The binder covers a surface of the ribosomal silencing factor RsfS, from a Myxococcales bacterium, where strands bearing hydrophobic and acidic side chains meet tyrosine-containing loops and a helical patch of leucines. It is an 89-residue minibinder that faces this surface mainly with its third and fourth helices.

Target sequence: MTSPTAPTPDTTDAPNQAADDTARRTALQIVGAALDKKAVNAQIVDVRGKVDYCDYVVVMSGRSDRQVTAITKGIDRDLREKHGVRPLGVEGLAQARWVLMDFGDVIVHVFHDEVRGYYDLEALWMDAPRVPYDAAPAD

Starting binder sequence: DDDEEFIEALEGLLEFLESVGGFTPEELRNLIESVIEKAEGINIPQSIIDELEALLNMAEKPDAVEPIRALLAFILRRQRRRRRRRRRQ

Modelled complex:
């Protein structure tokens, strides 16, 4: 039996829609926690079908190493306490210039503001769509 | 197998970054290039090769060793998870 004709031109028949919804929700929860710690310039990048290693990349900045640390720890605490989610790994926290948090299908980059453009890492995902989010911190 | 060869190459690069004797920037760039060449020869997805190219670009800047180590450790952890997923299928 052939699959029915796709109703939209950009629809992919993801074999695991529930996992896609979970990854998107996790990305939104991460941004919410980060905004509570005054993260700036946060973007959720939808990289499904564009890279082989995750579904979403979340990029944001802190204005100091102390703020980068606070953002990272705030994300870790909020996801653990409110959502039962822990990162699989965290790199870069000791220097707090560029922290990487691995949530599996969601990858988080917390940059010190001075570092974010220096290595031009975001060029890897320049053409990928962005996911909108509510910029007001939620309670 | 390609996953194991790639993981070993990444582990070798990580060990190099952590070596007590130090290294020159040229030595680091050459090793990253060799890992890229290995990846290109063994069916590693282009998006992962692009991340390795980002490491190479980072190596052209001063004080990049710790950021390179962090991203490399991250890539390696992720590749080990990818290997486990494929073995369980």
């Amino acid at each position: 039996m052939t699959s029915p004709t796709a109703p939209t031109p950009d629809t992919t028949d993801a074999p695991n829609q529930a996992a896609d919804d979970t990854a998107r929700r996790t990305a939104l929860q991460i941004v919410g926690a980060a905004l509570d710690k005054k993260a700036v310039n946060a973007q959720i990048v939808d990289v499904r079908g564009k890279v082989d290693y995750c579904d979403y990349v979340v990029v944001m900045s802190g204005r100091s190493d102390r703020q980068v640390t606070a953002i990272t720890k705030g994300i870790d605490r909020d996801l653990r306490e409110k959502h039962g989610v822990r990162p699989l790994g965290v790199e870069g926290l000791a220097q707090a210039r560029w922290v990487l948090m691995d949530f599996g299908d969601v990858i988080v980059h917390v940059f010190h503001d001075e570092v974010r453009g220096y290595y031009d890492l975001e060029a890897l995902w320049m053409d990928a769509p962005r996911v909108p989010y509510d910029a007001a911190p939620a309670d | 197998d390609d996953d194991e060869e790639f993981i070993e190459a990444l582990e070798g690069l990580l060990e190099f970054l952590e070596s007590v004797g130090g290294f020159t920037p040229e030595e680091l760039r050459n090793l990253i290039e060799s890992v890229i060449e290995k990846a290109e020869g063994i069916n590693i997805p282009q998006s992962i090769i692009d991340e390795l190219e980002a490491l190479l670009n980072m190596a052209e800047k001063p004080d990049a060793v710790e950021p390179i180590r962090a991203l490399l450790a991250f890539i390696l952890r992720r590749q080990r998870r990818r290997r486990r997923r494929r073995r369980r299928q």

All structures and binding outcomes here come from computation, and none has been measured. Each mutant is built on and compared with the current lead, the best design so far, which at first is the starting binder. Substitutions always refer to the binder.

L71A pushes predicted binding sharply downward. The binder's Leu71, in helix 4, only grazes the target's Trp98, Leu100 and Leu121, yet the alanine mutant cannot be placed reliably on the target. Such light contacts hardly explain the loss, so the leucine may also support the binder's own fold.

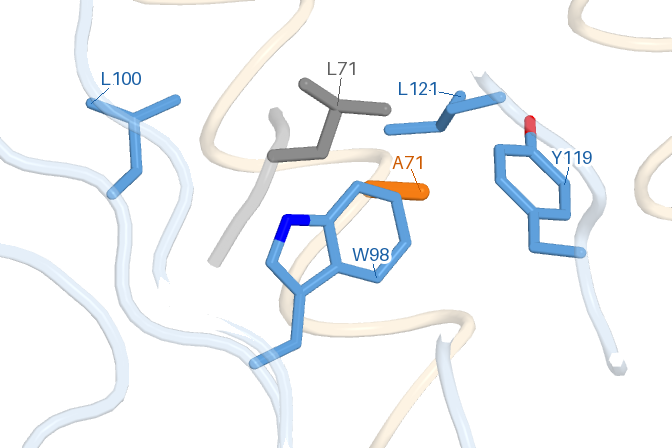
L71A beside the target's Trp98, Leu100 and Leu121, with the old side chain gray, the new one orange and target residues blue. The close-ups each come from a single predicted structure, whose polar contacts are dashed; the text goes by what most predictions agree on, which may be fewer bonds.

The model says A54K+K61N+A70P+R77K weakens the interface. The binder shifts, and its new Pro70 rests against the target's Glu91, Gly92 and Trp98. However, binder position 61 lets go of the target's Tyr118 and Tyr119, and binder Ser47 loses its hydrogen bonds to target Asp52. Proline may also strain helix 4, though no substitution can be blamed alone.

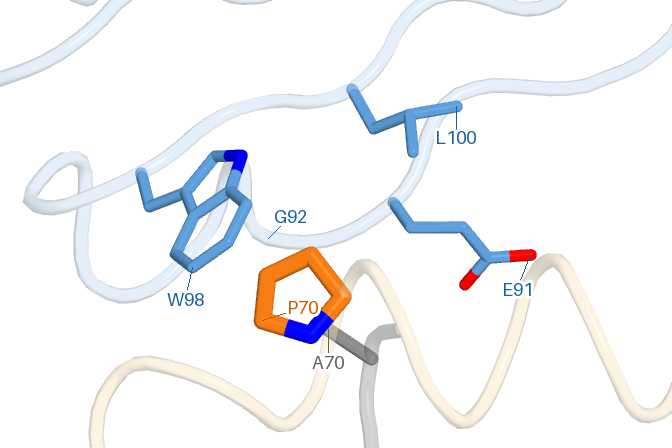
A70P with the target's Glu91, Gly92, Trp98 and Leu100.

For M58S, the prediction is a large setback. The binder's Met58, in helix 3, lies against the target's Trp98 and Tyr119, and with serine no dependable binding arrangement emerges. A short polar side chain probably cannot cover these rings as the long, pliable methionine does.

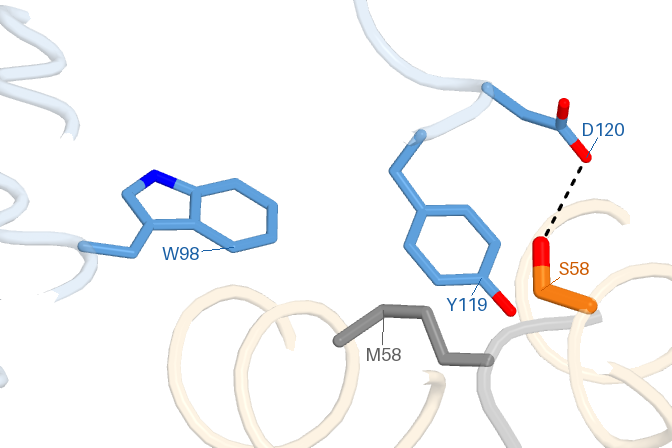
M58S with the target's Trp98, Tyr119 and Asp120.

With K61V, computed affinity worsens greatly. The binder's Lys61 reaches from a loop to the target's Tyr118 and Tyr119, while the valine mutant has no well-defined position on the target. Lysine's long hydrocarbon stem can lie along aromatic rings, and the short, branched valine may lack the reach.

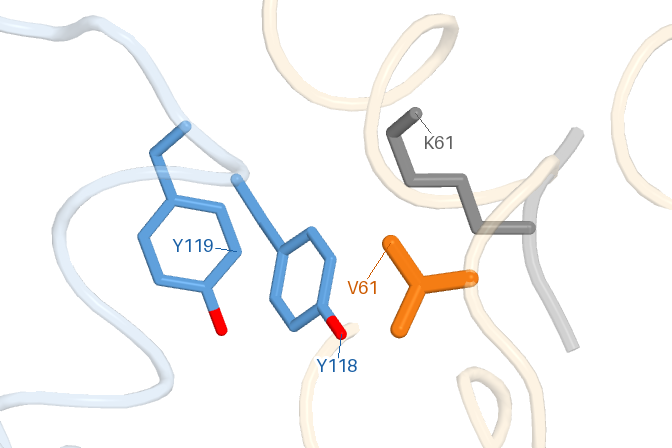
K61V with the target's Tyr118 and Tyr119.

P67V+F74E+R81A+R85E drives modelled binding steeply down. In the current lead, binder Pro67 meets the target's Trp98 and Tyr119, binder Phe74 covers the target's Leu100, Asp102 and Ile107, and binder Arg81 touches target Leu88. The mutant's placement is too uncertain to assign contacts. Putting glutamate on a greasy patch beside an aspartate is one plausible cause among these helix 4 changes.

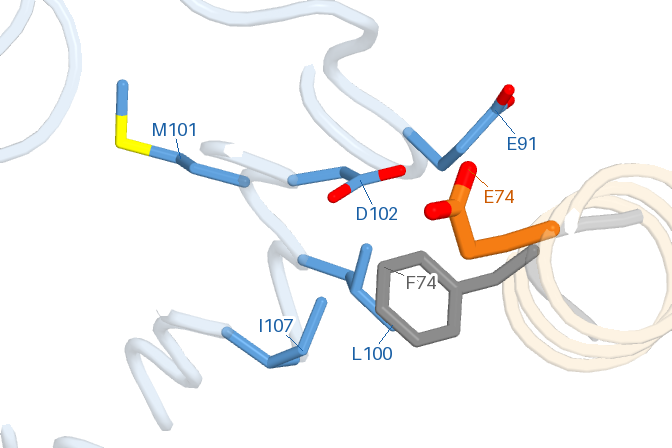
F74E with the target's Leu100, Asp102 and Ile107.

According to the model, M58W greatly weakens the interface. Tryptophan keeps methionine's contacts with the target's Trp98 and Tyr119, reaches its Leu121 and hydrogen bonds to its Tyr119 backbone. These contacts do not explain the loss. Since serine also fares badly, the site seems to suit methionine's intermediate size and flexibility.

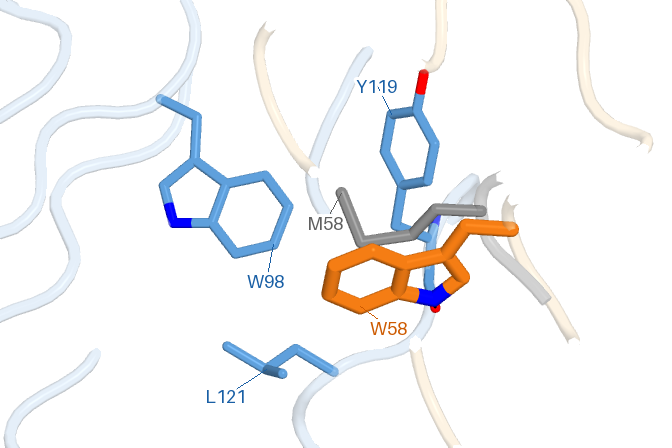
M58W with the target's Trp98, Tyr119 and Leu121.

The predicted result of A73R is a setback. Both alanine and arginine at this helix 4 position touch the target's Glu91, but the binder's Arg69 loses its salt bridge to that glutamate. Two arginines a helical turn apart may compete, outweighing the hydrogen bonds gained elsewhere.

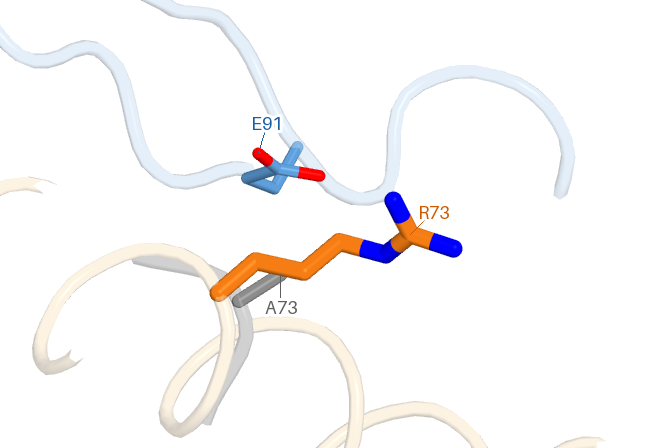
A73R with the target's Glu91.

After D50Y+A54R+L71F+R81Q, expected affinity is much lower. In the binder, Tyr50 finds no lasting partner, Arg54 merely brushes the target's Leu121 and Leu124, Phe71 retains only a faint contact with target Leu100, and Gln81 loosens the hold on target Leu88. The added bulk apparently buys no useful packing, although the individual effects cannot be separated.

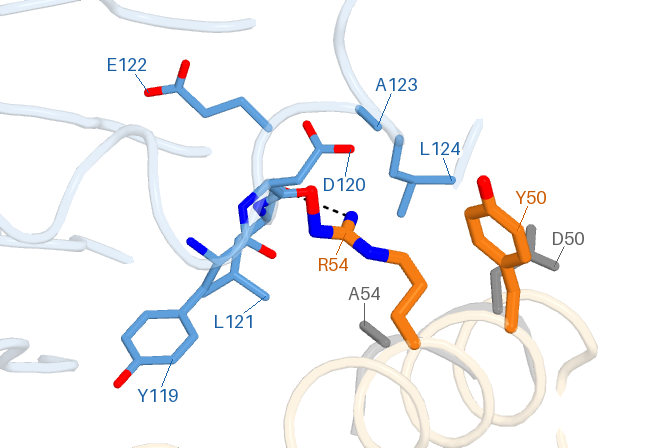
A54R and D50Y with target residues Tyr119 through Leu124.

R78Y pushes predicted binding sharply upward. The binder's Arg78, in helix 4, leans on the target's Tyr53. Tyrosine keeps that contact, adds packing against target Asp52 and hydrogen bonds to its backbone. Binder Ser47 and Glu51 also gain contacts with target Tyr53. A rigid ring tipped with a hydroxyl probably suits this loop by offering both a flat surface and a hydrogen bond. This mutant becomes the current lead.

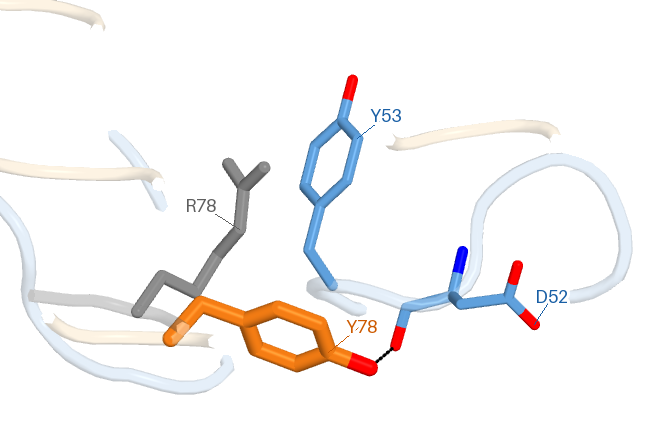
R78Y with the target's Asp52 and Tyr53.

In the model, E51L+P67A+F74Q+R77F weakens the interface. The binder's Gln74 hydrogen bonds to target His109 but gives up phenylalanine's contacts with the target's Tyr53 and Asp102. Binder Phe77 lies on the strands, without the salt bridges that arginine makes to the target's Glu91 and Asp102. Losing both aromatic cover at 74 and charge pairing at 77 may cost more than the new contacts return.

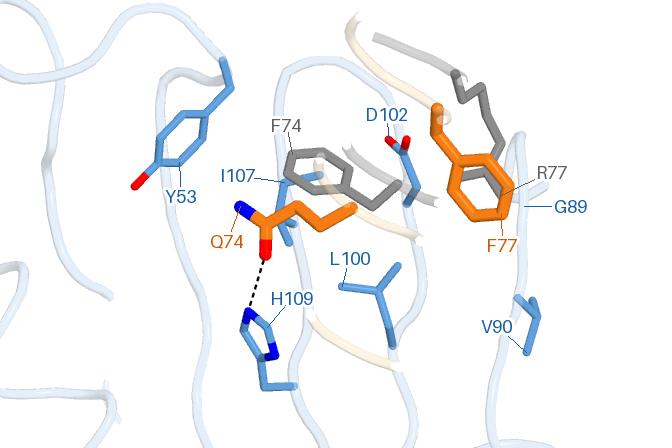
F74Q and R77F with the target's Tyr53, Leu100, Asp102, Ile107 and His109.

For E51I+A54L+E60M+D63G, the prediction is an improvement. In binder helix 3, Ile51 stays against target Tyr53 without glutamate's hydrogen bond, and Leu54 spans the target's Leu121 and Leu124, where alanine rests only on the latter. Binder Met60 makes no lasting contact, and Gly63 preserves the binder loop's backbone hydrogen bond to target Tyr119. Fuller hydrophobic packing is a likely reason, but the credit belongs to the group, and all four substitutions join R78Y in the current lead.

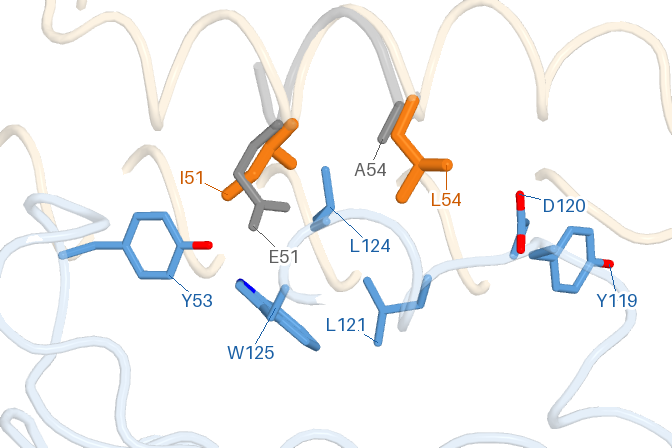
E51I and A54L with the target's Tyr53, Leu121 and Leu124.

With R88A, computed affinity is essentially maintained. Neither arginine nor alanine at this end of helix 4 engages the target steadily, which probably explains the indifference. The substitution is not carried forward.

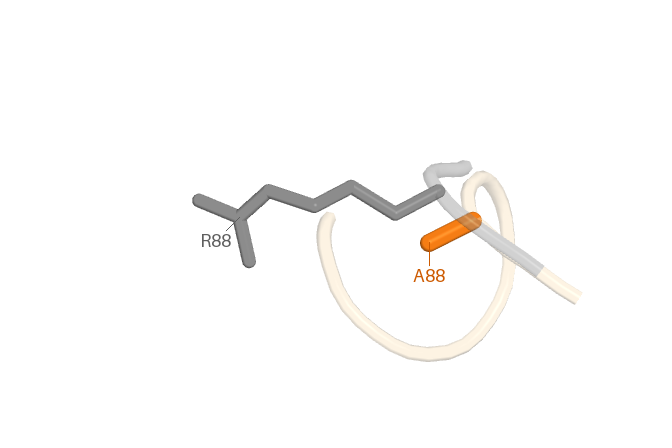
R88A, with no target residue near enough to be drawn.

I51E+M60D+K61S+F74K sends predicted binding far downward. The binder's Lys74 forms a salt bridge with target Asp102 but leaves target Leu100, and its Ser61 loses the target's Tyr118 and Tyr119. The whole binder shifts, giving up some contacts with the target's Val51 and Asp52. The new polar interactions, including a restored hydrogen bond from binder Glu51 to target Tyr53, seem a poor exchange for the lost packing.

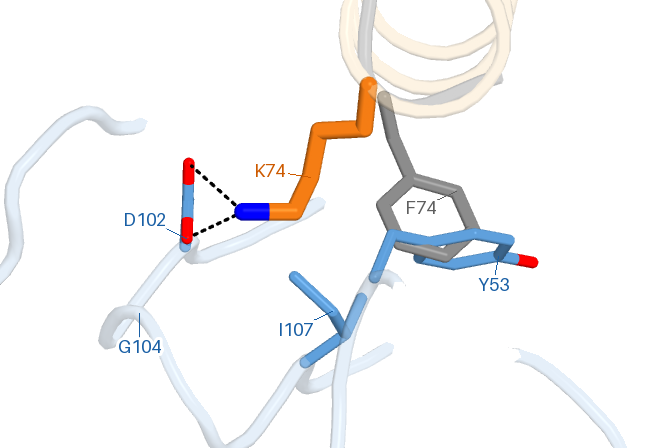
F74K with the target's Tyr53, Asp102 and Ile107, the old binder laid onto the new pose.

The model finds that I51V+E66H+R69E+R77K weakens the interface. Binder positions 51 and 66 keep their partners, and 69 has no steady one before or after. The binder's Lys77 still pairs with target Glu91 but loses arginine's contacts with the target's Leu88 and Asp102. Arginine's broad charged tip may bridge the two acids better, though this mutant does not isolate that effect.

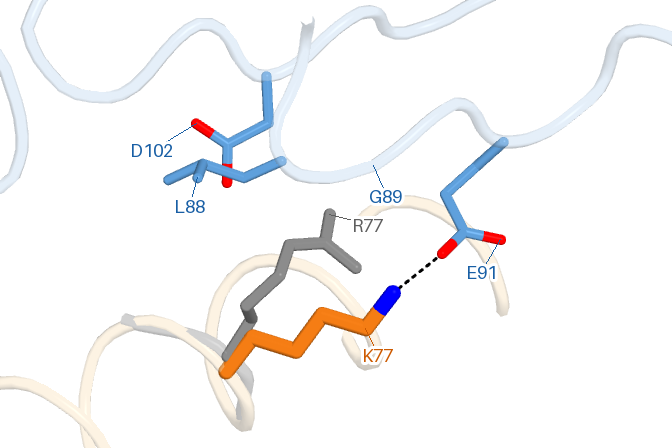
R77K with the target's Leu88, Glu91 and Asp102.

I48P+L54V+G63S+R81A amounts to a predicted setback. The binder's Val54 still meets the target's Leu121 and Leu124, and its Ser63 keeps the backbone hydrogen bond. However, binder Pro48 only skims target Tyr53, where isoleucine sits firmly, and binder Ala81 loses both the contact with target Leu88 and the salt bridge to target Asp102. Either change could contribute.

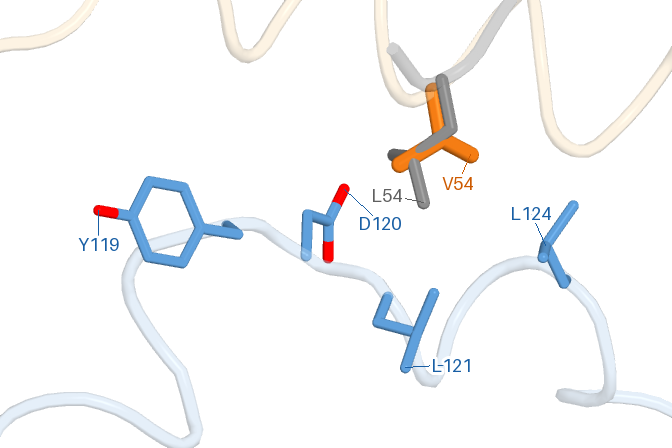
L54V with the target's Tyr119, Leu121 and Leu124.

After R86K, expected affinity stays about the same. This helix 4 position keeps its positive charge and has no persistent target contact with either side chain, so the current lead is retained.

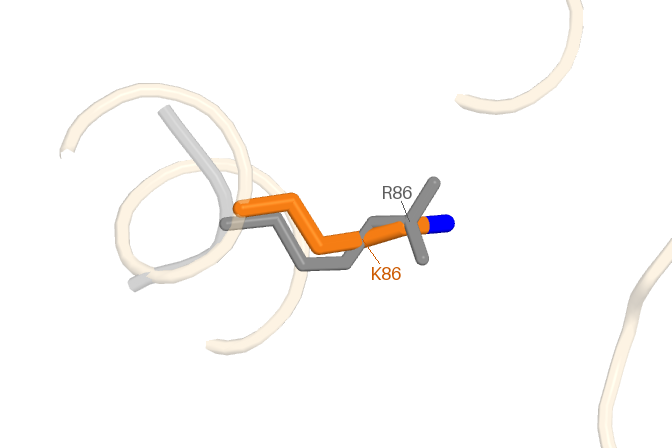
R86K, with no target residue close enough to appear.

The best design overall is E51I+A54L+E60M+D63G+R78Y. It has a confidently modelled interface and is predicted to bind far better than the starting binder.

Final binder sequence: DDDEEFIEALEGLLEFLESVGGFTPEELRNLIESVIEKAEGINIPQSIIDILELLLNMAMKPGAVEPIRALLAFILRYQRRRRRRRRRQ

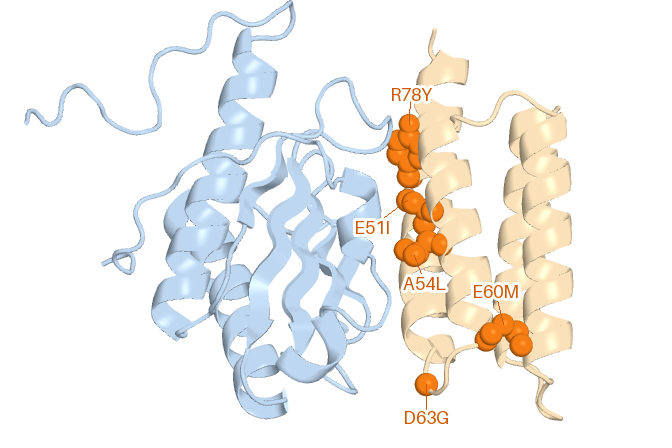
The final complex, with the target pale blue, the binder pale orange and side chains that differ from the start as orange spheres.

Against RsfS, the predictions favor well-fitted hydrophobic and aromatic packing, with positive charge beside the acidic strand residues. The clearest gain comes from tyrosine at binder position 78, facing the target's Asp52 and Tyr53. Around the target's Trp98, Tyr118 and Tyr119, single substitutions support keeping a flexible methionine at binder position 58, a long lysine at 61 and leucine at 71. Evidence from combined substitutions is less direct, but favors the binder's Ile51 against target Tyr53, its Leu54 against the helical leucines, its Phe74 over the hydrophobic strand patch, and its Arg77 and Arg81 by the neighboring acids.

The predictions argue against shortening binder positions 58, 61 or 71, enlarging 58 to tryptophan or adding arginine at 73. More tentatively, they disfavor polar or charged side chains at 74, positive charge at 54 and new prolines in the contact helices. The substitutions at binder positions 86 and 88 matter little, whereas within the interface even an added hydrogen bond or salt bridge can accompany a loss of predicted binding.